Q: What surface of the target does this minibinder cover?

A: It covers a mostly nonpolar patch of helices and loops, edged with charged residues, on a Streptomyces phosphoenolpyruvate--glycerone phosphotransferase, possibly just one domain of the enzyme. All structures and outcomes here are computed, with no affinity measured.

Q: The target sequence is MTPLVGIVLVSHSAEIALGVKSLVEQLGCGRVVVATAGGTDDGRMGTSYSGVLDALRTADAGAGVLVLPDLGSSVLTARLVLEDHPGTHAVMADAPFVEGAVAATVTAASGADLSTVVKEAEEARHISKF

The starting binder is PSEEFKLIFISFLRKIFKAMREVNREYDDDDDDDDDDEAERRRNMYYYYFAKAIALFQENDEEELLKLFEEFEEAAENQ

Predicted structure:
Amino acid sequence: MTPLVGIVLVSHSAEIALGVKSLVEQLGCGRVVVATAGGTDDGRMGTSYSGVLDALRTADAGAGVLVLPDLGSSVLTARLVLEDHPGTHAVMADAPFVEGAVAATVTAASGADLSTVVKEAEEARHISKF
Amino acid sequence: PSEEFKLIFISFLRKIFKAMREVNREYDDDDDDDDDDEAERRRNMYYYYFAKAIALFQENDEEELLKLFEEFEEAAENQ
């Protein structure tokens, strides 16, 4: 079994992250592990350090992990986790949250490597809604 | 759905995304209003294929999905 690139969605809102996860898992046909880090168990806004670290470990099947923040403020917690764990095979992408997650998941589901998944996620900025 | 059907769907979505990105690169001349209308029409066409592909996959309708995929490839080549 060839491992696939995993996806971590980071948000201050658990509901936003879970909604996007539900969408992209269906489009990736359940082939790609998509984990979320967002909110607290009691529904408050926030992003926990341990939540991000747990999501990274859950999503890493051995081919690396793409990390997607919903807002620039979600980057701060994710960056700290990655800086504290430099052996983690993970890259944070600067991409639209929903469009990038879709592009990344479909690309990962095809068996592409991490650098390709990151590139496809970031290129989603060029997809206009109008 | 079979593993082969899943891989066909994934391939189709990847090609739709590639086509969508290429619209902006092909019509990156903002002096021509006809190019803007053509770009919008092509984006709408590709969003139609995206939405239809999802619907057919959810209904497990492989025959119609393959037919749609062939239609898409012809439409994209005739651009």

How do they meet?

A: The binder's first helix runs from the target's Cys29 and Arg31, across Val106, to the tail around Ile127. Its second helix reaches the target's Leu27, Cys29 and tail. Below, swapped residues are always the binder's, and the partners they touch are the target's.

Q: Glu3 forms a salt bridge with Arg31, and Met20 rests on Ile127. What comes of Glu3 to Tyr with Met20 to Trp?

A: A large predicted loss, with no reliable binding arrangement. Removing the charge pair or crowding Ile127 could be responsible.

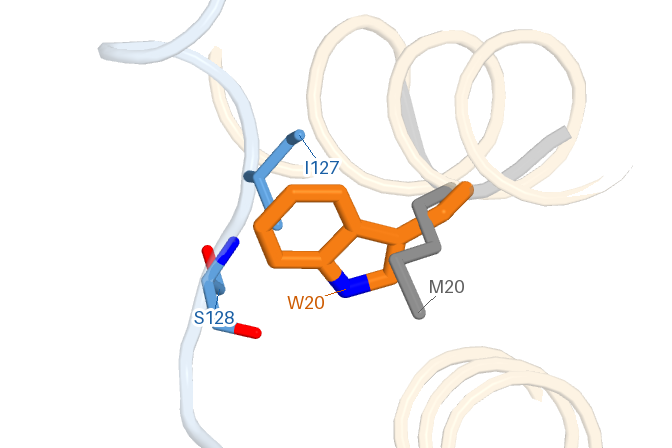
Met20 to Trp, overlaid on the earlier pose near Ile127 and Ser128, with the old side chain gray, the new one orange and target residues blue. These views use one predicted model apiece and draw its polar contacts as dashes; a bond that most other predictions lack is treated as absent in the text.

Q: Ile10 sits against Cys29, Val106, Ala109 and Ser110; Asn24 hydrogen-bonds to Ser128 and the His126 backbone; Phe57 touches Cys29. What about Ile10 to Glu, Asn24 to Gln and Phe57 to Met?

A: Predicted affinity decreases sharply, and the binder's placement becomes uncertain. A charge in the largely nonpolar site around position 10 is a plausible cause, though the swaps are not separated.

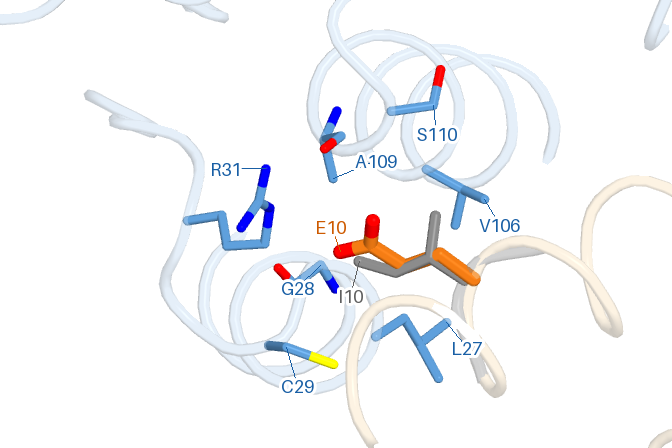
Ile10 to Glu, overlaid on the earlier pose near Cys29, Val106, Ala109 and Ser110.

Q: Phe17 covers Val102, Ala103 and Val106, while Ile54 meets Leu27. How does Phe17 to Leu with Ile54 to Val fare?

A: The pair is predicted to be strongly deleterious. No dependable pose emerges, perhaps because two nonpolar contacts shrink at once.

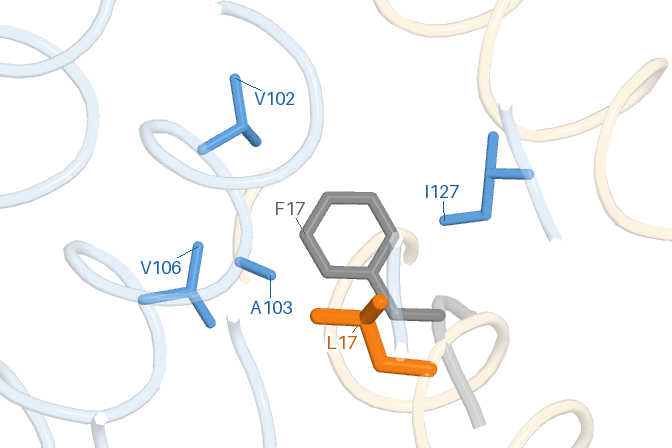
Phe17 to Leu, with Val102, Ala103, Val106 and Ile127.

Q: Lys6 lies against Cys29, and Lys52 has no lasting partner. What do Lys6 to Glu and Lys52 to Arg do?

A: They give a predicted gain, and this becomes the best design so far. Glu6 keeps Cys29 and adds a salt bridge to Arg31. Arg52 still makes no steady contact, so the likelier cause is the acid replacing a positive charge near the target's arginine.

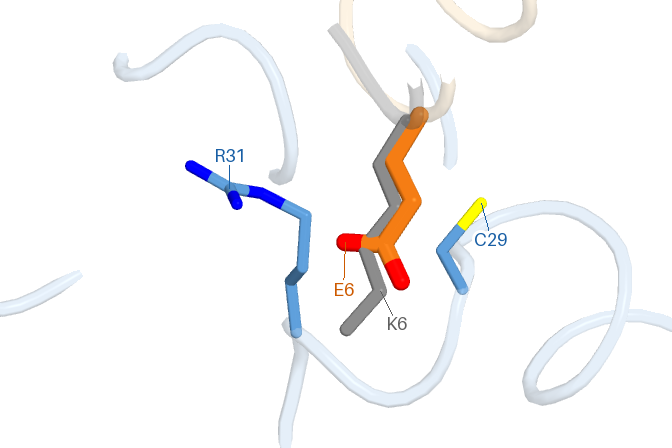
Lys6 to Glu, with Cys29 and Arg31.

Q: On that design, take Glu6 to Lys, Phe9 to Tyr and Arg42 to Tyr. Glu6 meets Cys29 and Arg31, Phe9 lies on Leu27 and Cys29, and Arg42 has no regular partner.

A: The predicted loss is large, and the complex cannot be modelled with confidence. Reversing the charge forfeits the new salt bridge, and Tyr9's hydroxyl may suit its nonpolar surroundings poorly.

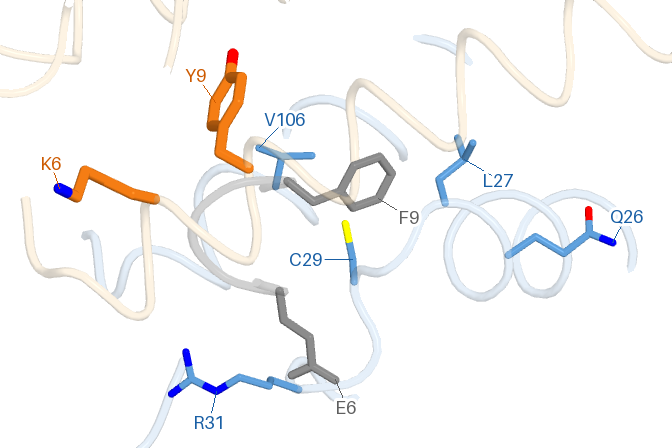
Phe9 to Tyr and Glu6 to Lys, with Leu27, Cys29 and Arg31.

Q: Phe17 now contacts Glu99, Val102, Ala103 and Ile127, and Ile54 still meets Leu27. What about Phe17 to His with Ile54 to Val?

A: Predicted affinity decreases. His17 keeps all those partners but Glu99, while Val54 only grazes Leu27. A more polar ring and a shorter side chain may both cover nonpolar surface less well.

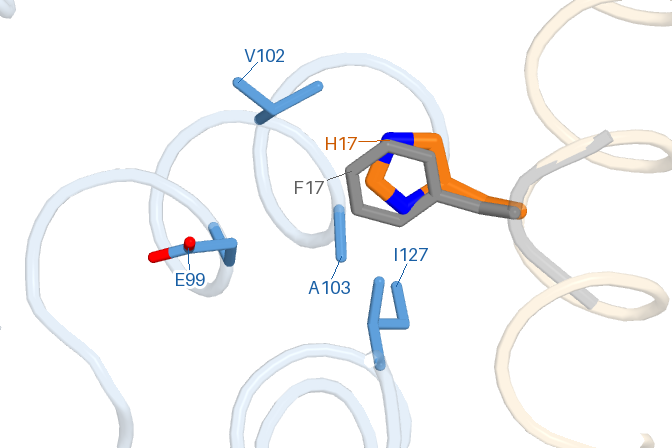
Phe17 to His, with Glu99, Val102, Ala103 and Ile127.

Q: Arg14 lies along Val106, Thr107 and Ser110, hydrogen-bonding to the serine. Suppose Arg14 to Met accompanies Phe17 to Gly, at the site over Val102 and Ala103.

A: That brings a large predicted loss and no trustworthy pose. Methionine cannot donate the hydrogen bond, and glycine both removes a side chain and tends to destabilize helices.

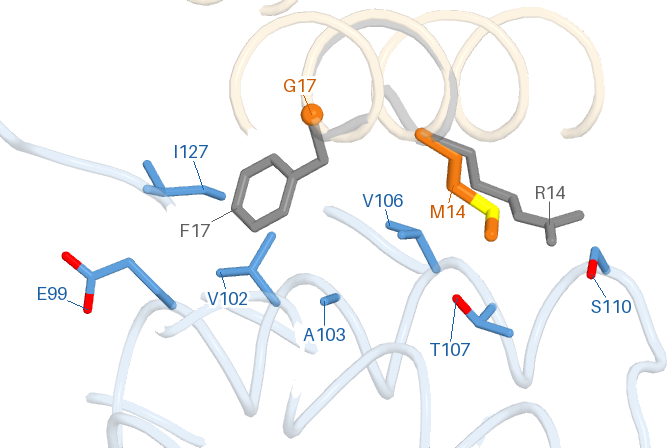
Arg14 to Met and Phe17 to Gly, overlaid on the earlier pose near Val102, Ala103, Val106, Thr107 and Ser110.

Q: Asn24 bonds to His126 and Ser128, and Ile54 touches Leu27. How do Asn24 to Thr and Ile54 to Tyr compare?

A: They are predicted to be deleterious. Thr24 holds the His126 backbone but loses Ser128, while Tyr54 keeps Leu27 and bonds to Gln26. The new bond may not repay the lost one, or the ring may fit awkwardly.

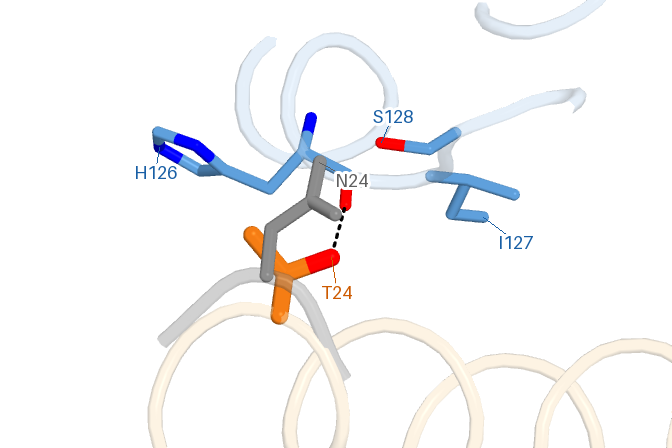
Asn24 to Thr, with His126, Ile127 and Ser128.

Q: Phe9 covers Leu27 and Cys29, and Arg25 pairs with Glu123. What follows from Phe9 to Gln and Arg25 to Lys?

A: A predicted loss. Lys25 preserves the salt bridge and adds His126, but Gln9 loses Leu27, and the binder's Ile10 slips off Val106. Reduced nonpolar packing seems the likelier cause.

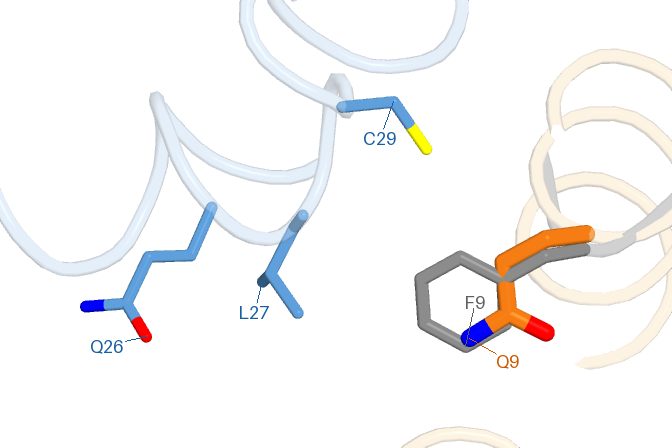
Phe9 to Gln, with Gln26, Leu27 and Cys29.

Q: Glu3 and Glu6 both pair with Arg31, and Glu6 also touches Cys29. What about Glu3 to Ala with Glu6 to Gln?

A: Predicted affinity decreases steeply. Ala3 hardly reaches Arg31, while Gln6 keeps Cys29 and offers the arginine only a neutral hydrogen bond. Losing both salt bridges suggests that negative charge matters here.

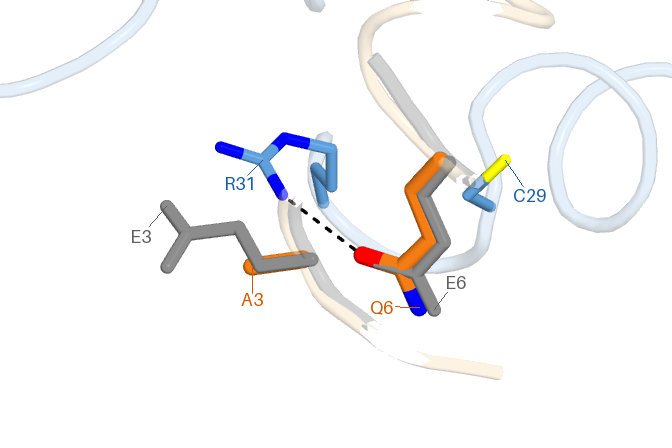
Glu6 to Gln and Glu3 to Ala, with Cys29 and Arg31.

Q: Leu7 leans on Arg31, Asn24 bonds to His126 and Ser128, and Arg25 pairs with Glu123. Consider Leu7 to Ile, Asn24 to Asp and Arg25 to Phe.

A: The set is predicted to be neutral and is not kept. Ile7 scarcely meets Arg31, Asp24 retains only Ser128, and Phe25 trades the salt bridge for packing on His126. The binder's Glu3 also exchanges its salt bridge for a backbone hydrogen bond to Arg31. The contacts do not explain why so much costs so little.

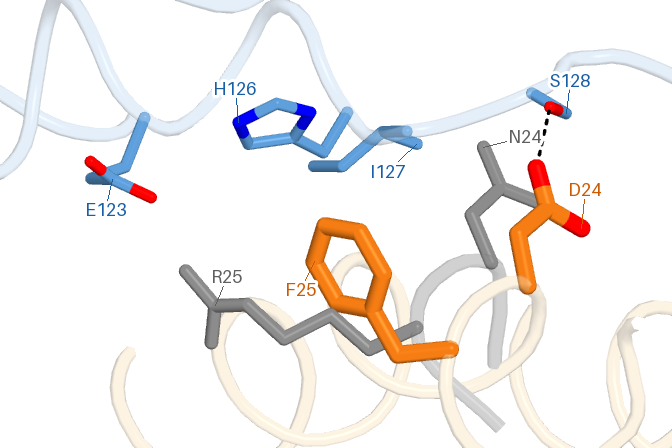
Asn24 to Asp and Arg25 to Phe, with Glu123, His126 and Ser128.

Q: Arg14 spans Val106, Thr107 and Ser110. Arg43 lies on Ser128 and Phe130, bonding to the latter's backbone. What do Arg14 to Gln and Arg43 to Lys bring?

A: The result is a predicted loss. Gln14 keeps Val106 and the Ser110 bond but gives up Thr107, while Lys43 hydrogen-bonds to both of its partners. Thinner packing at position 14 may be the cost.

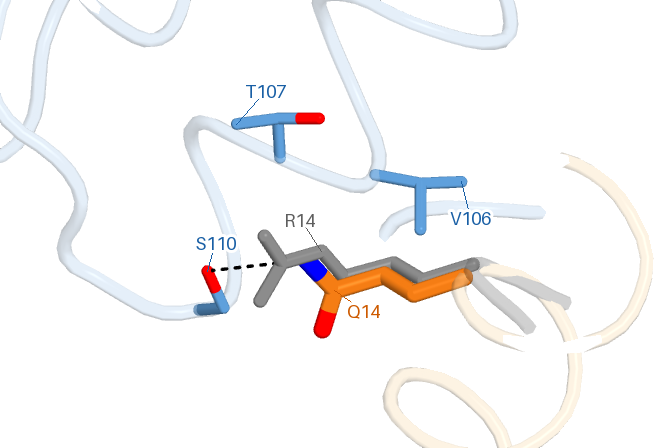
Arg14 to Gln, with Val106, Thr107 and Ser110.

Q: Tyr47 touches Lys129 and bonds to the Ser128 backbone. What if Tyr47 to Phe joins Leu7 to Lys, beside Arg31, and Arg14 to His, over Val106, Thr107 and Ser110?

A: Predicted affinity is essentially unchanged, so the best design so far stands. Phe47 keeps only Lys129, and Lys7 makes little contact with Arg31. His14 packs against Val106 and Thr107 and bonds to the threonine, which may compensate for leaving Ser110.

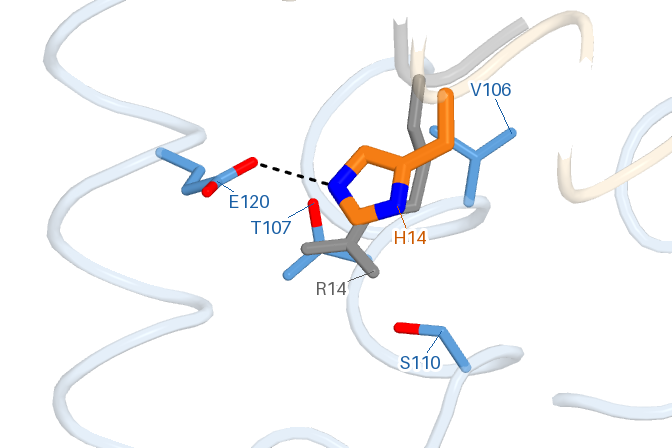
Arg14 to His, with Val106, Thr107 and Ser110.

Q: Now take Arg14 to His and Tyr47 to Phe at those same sites, with Phe50 to Val. Phe50 only brushes Leu27.

A: This variant is predicted to be strongly deleterious. Val50 has no steady partner, His14 keeps only Val106, and Phe47 only Lys129. Since the two shared swaps were tolerated alongside Lys7, suspicion falls on Val50. The phenylalanine may support the interface more than its light contact suggests.

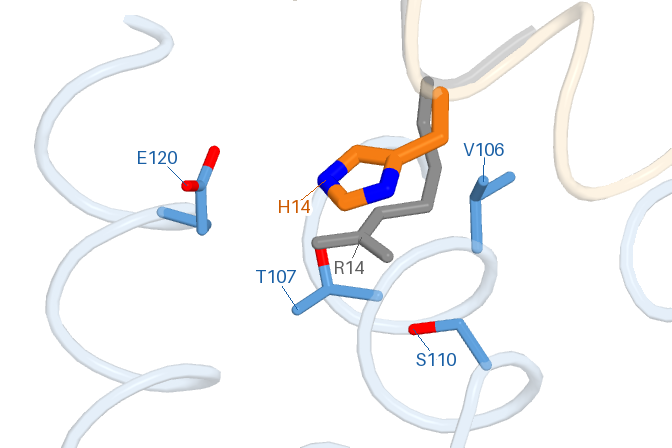
Arg14 to His, with Val106, Thr107, Ser110 and Glu120.

Q: Phe9 covers Leu27 and Cys29, Asn24 holds His126 and Ser128, and Arg43 meets Ser128 and Phe130. What about Phe9 to Leu, Asn24 to Thr and Arg43 to His?

A: A large predicted loss follows. Leu9 and His43 fall almost out of reach of their partners, and Thr24 again loses Ser128. Both ends of the interface appear to loosen together.

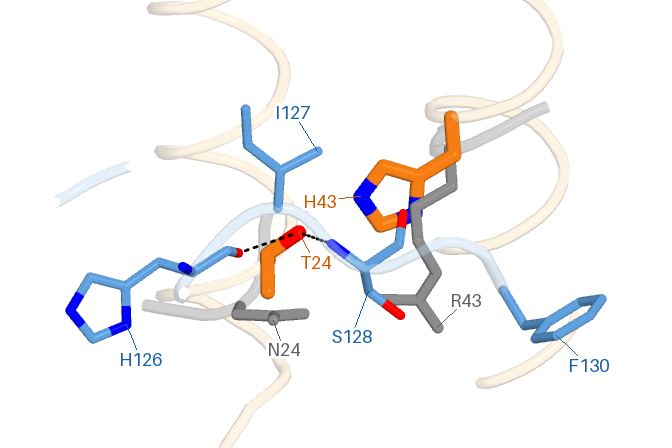
Asn24 to Thr and Arg43 to His, with His126, Ser128 and Phe130.

Q: Leu7 rests on Arg31 and Met20 on Ile127. How do Leu7 to Met and Met20 to Leu fare?

A: Predicted affinity increases, making this the best design so far. Both keep their partners, so the contacts offer no clear explanation. A closer nonpolar fit at either site is possible.

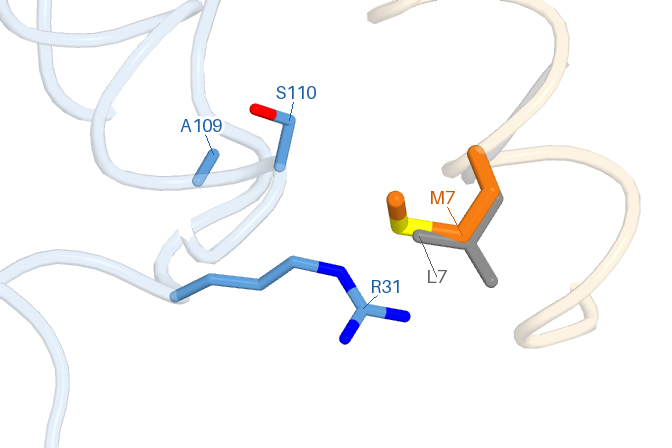
Leu7 to Met, with Arg31, Ala109 and Ser110.

Q: From there, what about Glu3 to Tyr and Phe57 to Ala? Glu3 pairs with Arg31, and Phe57 touches Cys29.

A: They produce a large predicted loss. Tyr3 lies against Arg31 without a charge pair, Ala57 has no lasting contact, and the binder's Met7 leaves Arg31. The hold on this target loop probably weakens from two sides.

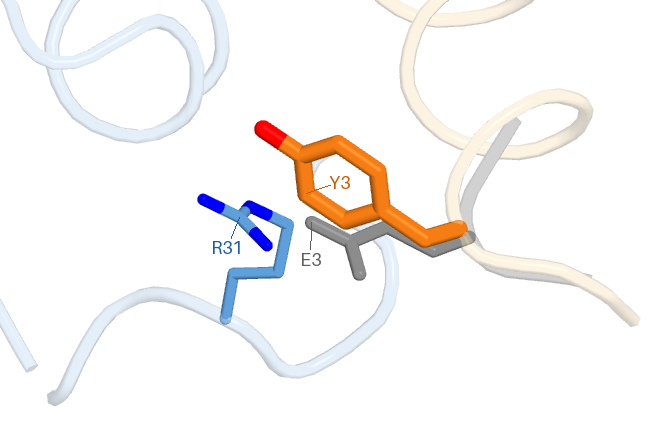
Glu3 to Tyr, with Arg31.

Q: Phe17 contacts Glu99, Val102, Ala103 and Ile127; Arg43 lies on Ser128 and Phe130; Tyr47 touches Lys129 and bonds to Ser128. What comes of Phe17 to Leu, Arg43 to Thr and Tyr47 to Trp?

A: The combination is predicted to be beneficial and is kept. Leu17 retains Ala103 and Ile127, Thr43 keeps both partners, and Trp47 adds Ile127 while preserving Lys129 and the Ser128 backbone bond. The binder's Phe50 now reaches the target's Val102, and its Glu40 reaches Phe130. Leu17 earlier accompanied a large predicted loss with Val54, so context seems to matter: here, larger neighbours may fill the space it leaves.

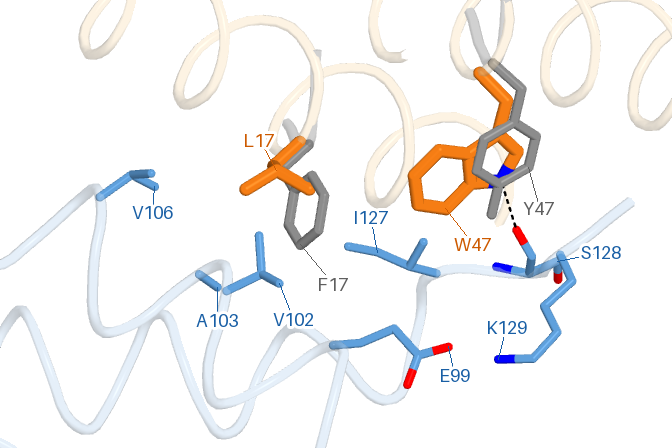
Phe17 to Leu and Tyr47 to Trp, with Val102, Ala103, Ile127, Ser128 and Lys129.

Q: Which design is best overall?

A: That one, with a confidently modelled interface and a large predicted gain over the start. It carries Lys6 to Glu, Leu7 to Met, Phe17 to Leu, Met20 to Leu, Arg43 to Thr, Tyr47 to Trp and Lys52 to Arg.

Its sequence is PSEEFEMIFISFLRKILKALREVNREYDDDDDDDDDDEAERRTNMYWYYFARAIALFQENDEEELLKLFEEFEEAAENQ

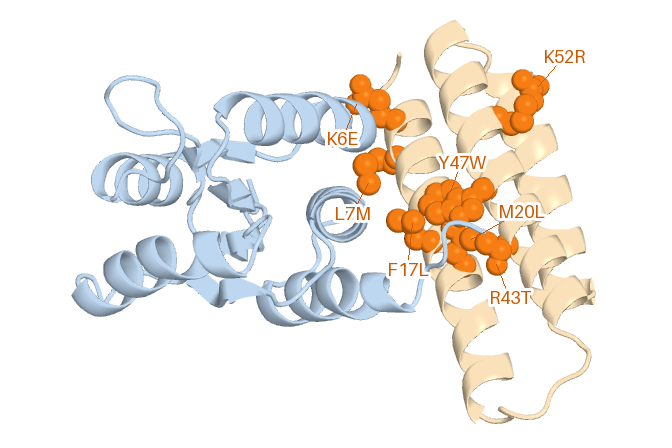
The whole final complex, with the target pale blue, the binder pale orange and side chains that differ from the start as orange spheres.

Q: What does this target want from a binder?

A: The predictions favor acids at binder positions 3 and 6, facing the target's Arg31, with Met7 alongside. They favor nonpolar binder residues Phe9, Ile10, Leu13, Phe50, Ile54 and Phe57 over the target's Leu27, Cys29, Val102 and Val106. Position 14 seems to need both packing and a hydrogen bond near the target's Thr107 and Ser110.

Around the target's Ile127, they favor leucines at binder positions 17 and 20 together with Trp47 and Thr43, plus a hydrogen bond from position 24 to the target's Ser128. The binder's Arg21 and Arg25 pair with the target's Glu120 and Glu123, though Arg25 looks replaceable.

They disfavor removing the acids near the target's Arg31, placing polar groups on the nonpolar patch, and shrinking side chains without filling the gap. Because every variant combines swaps, each single-position preference remains an inference.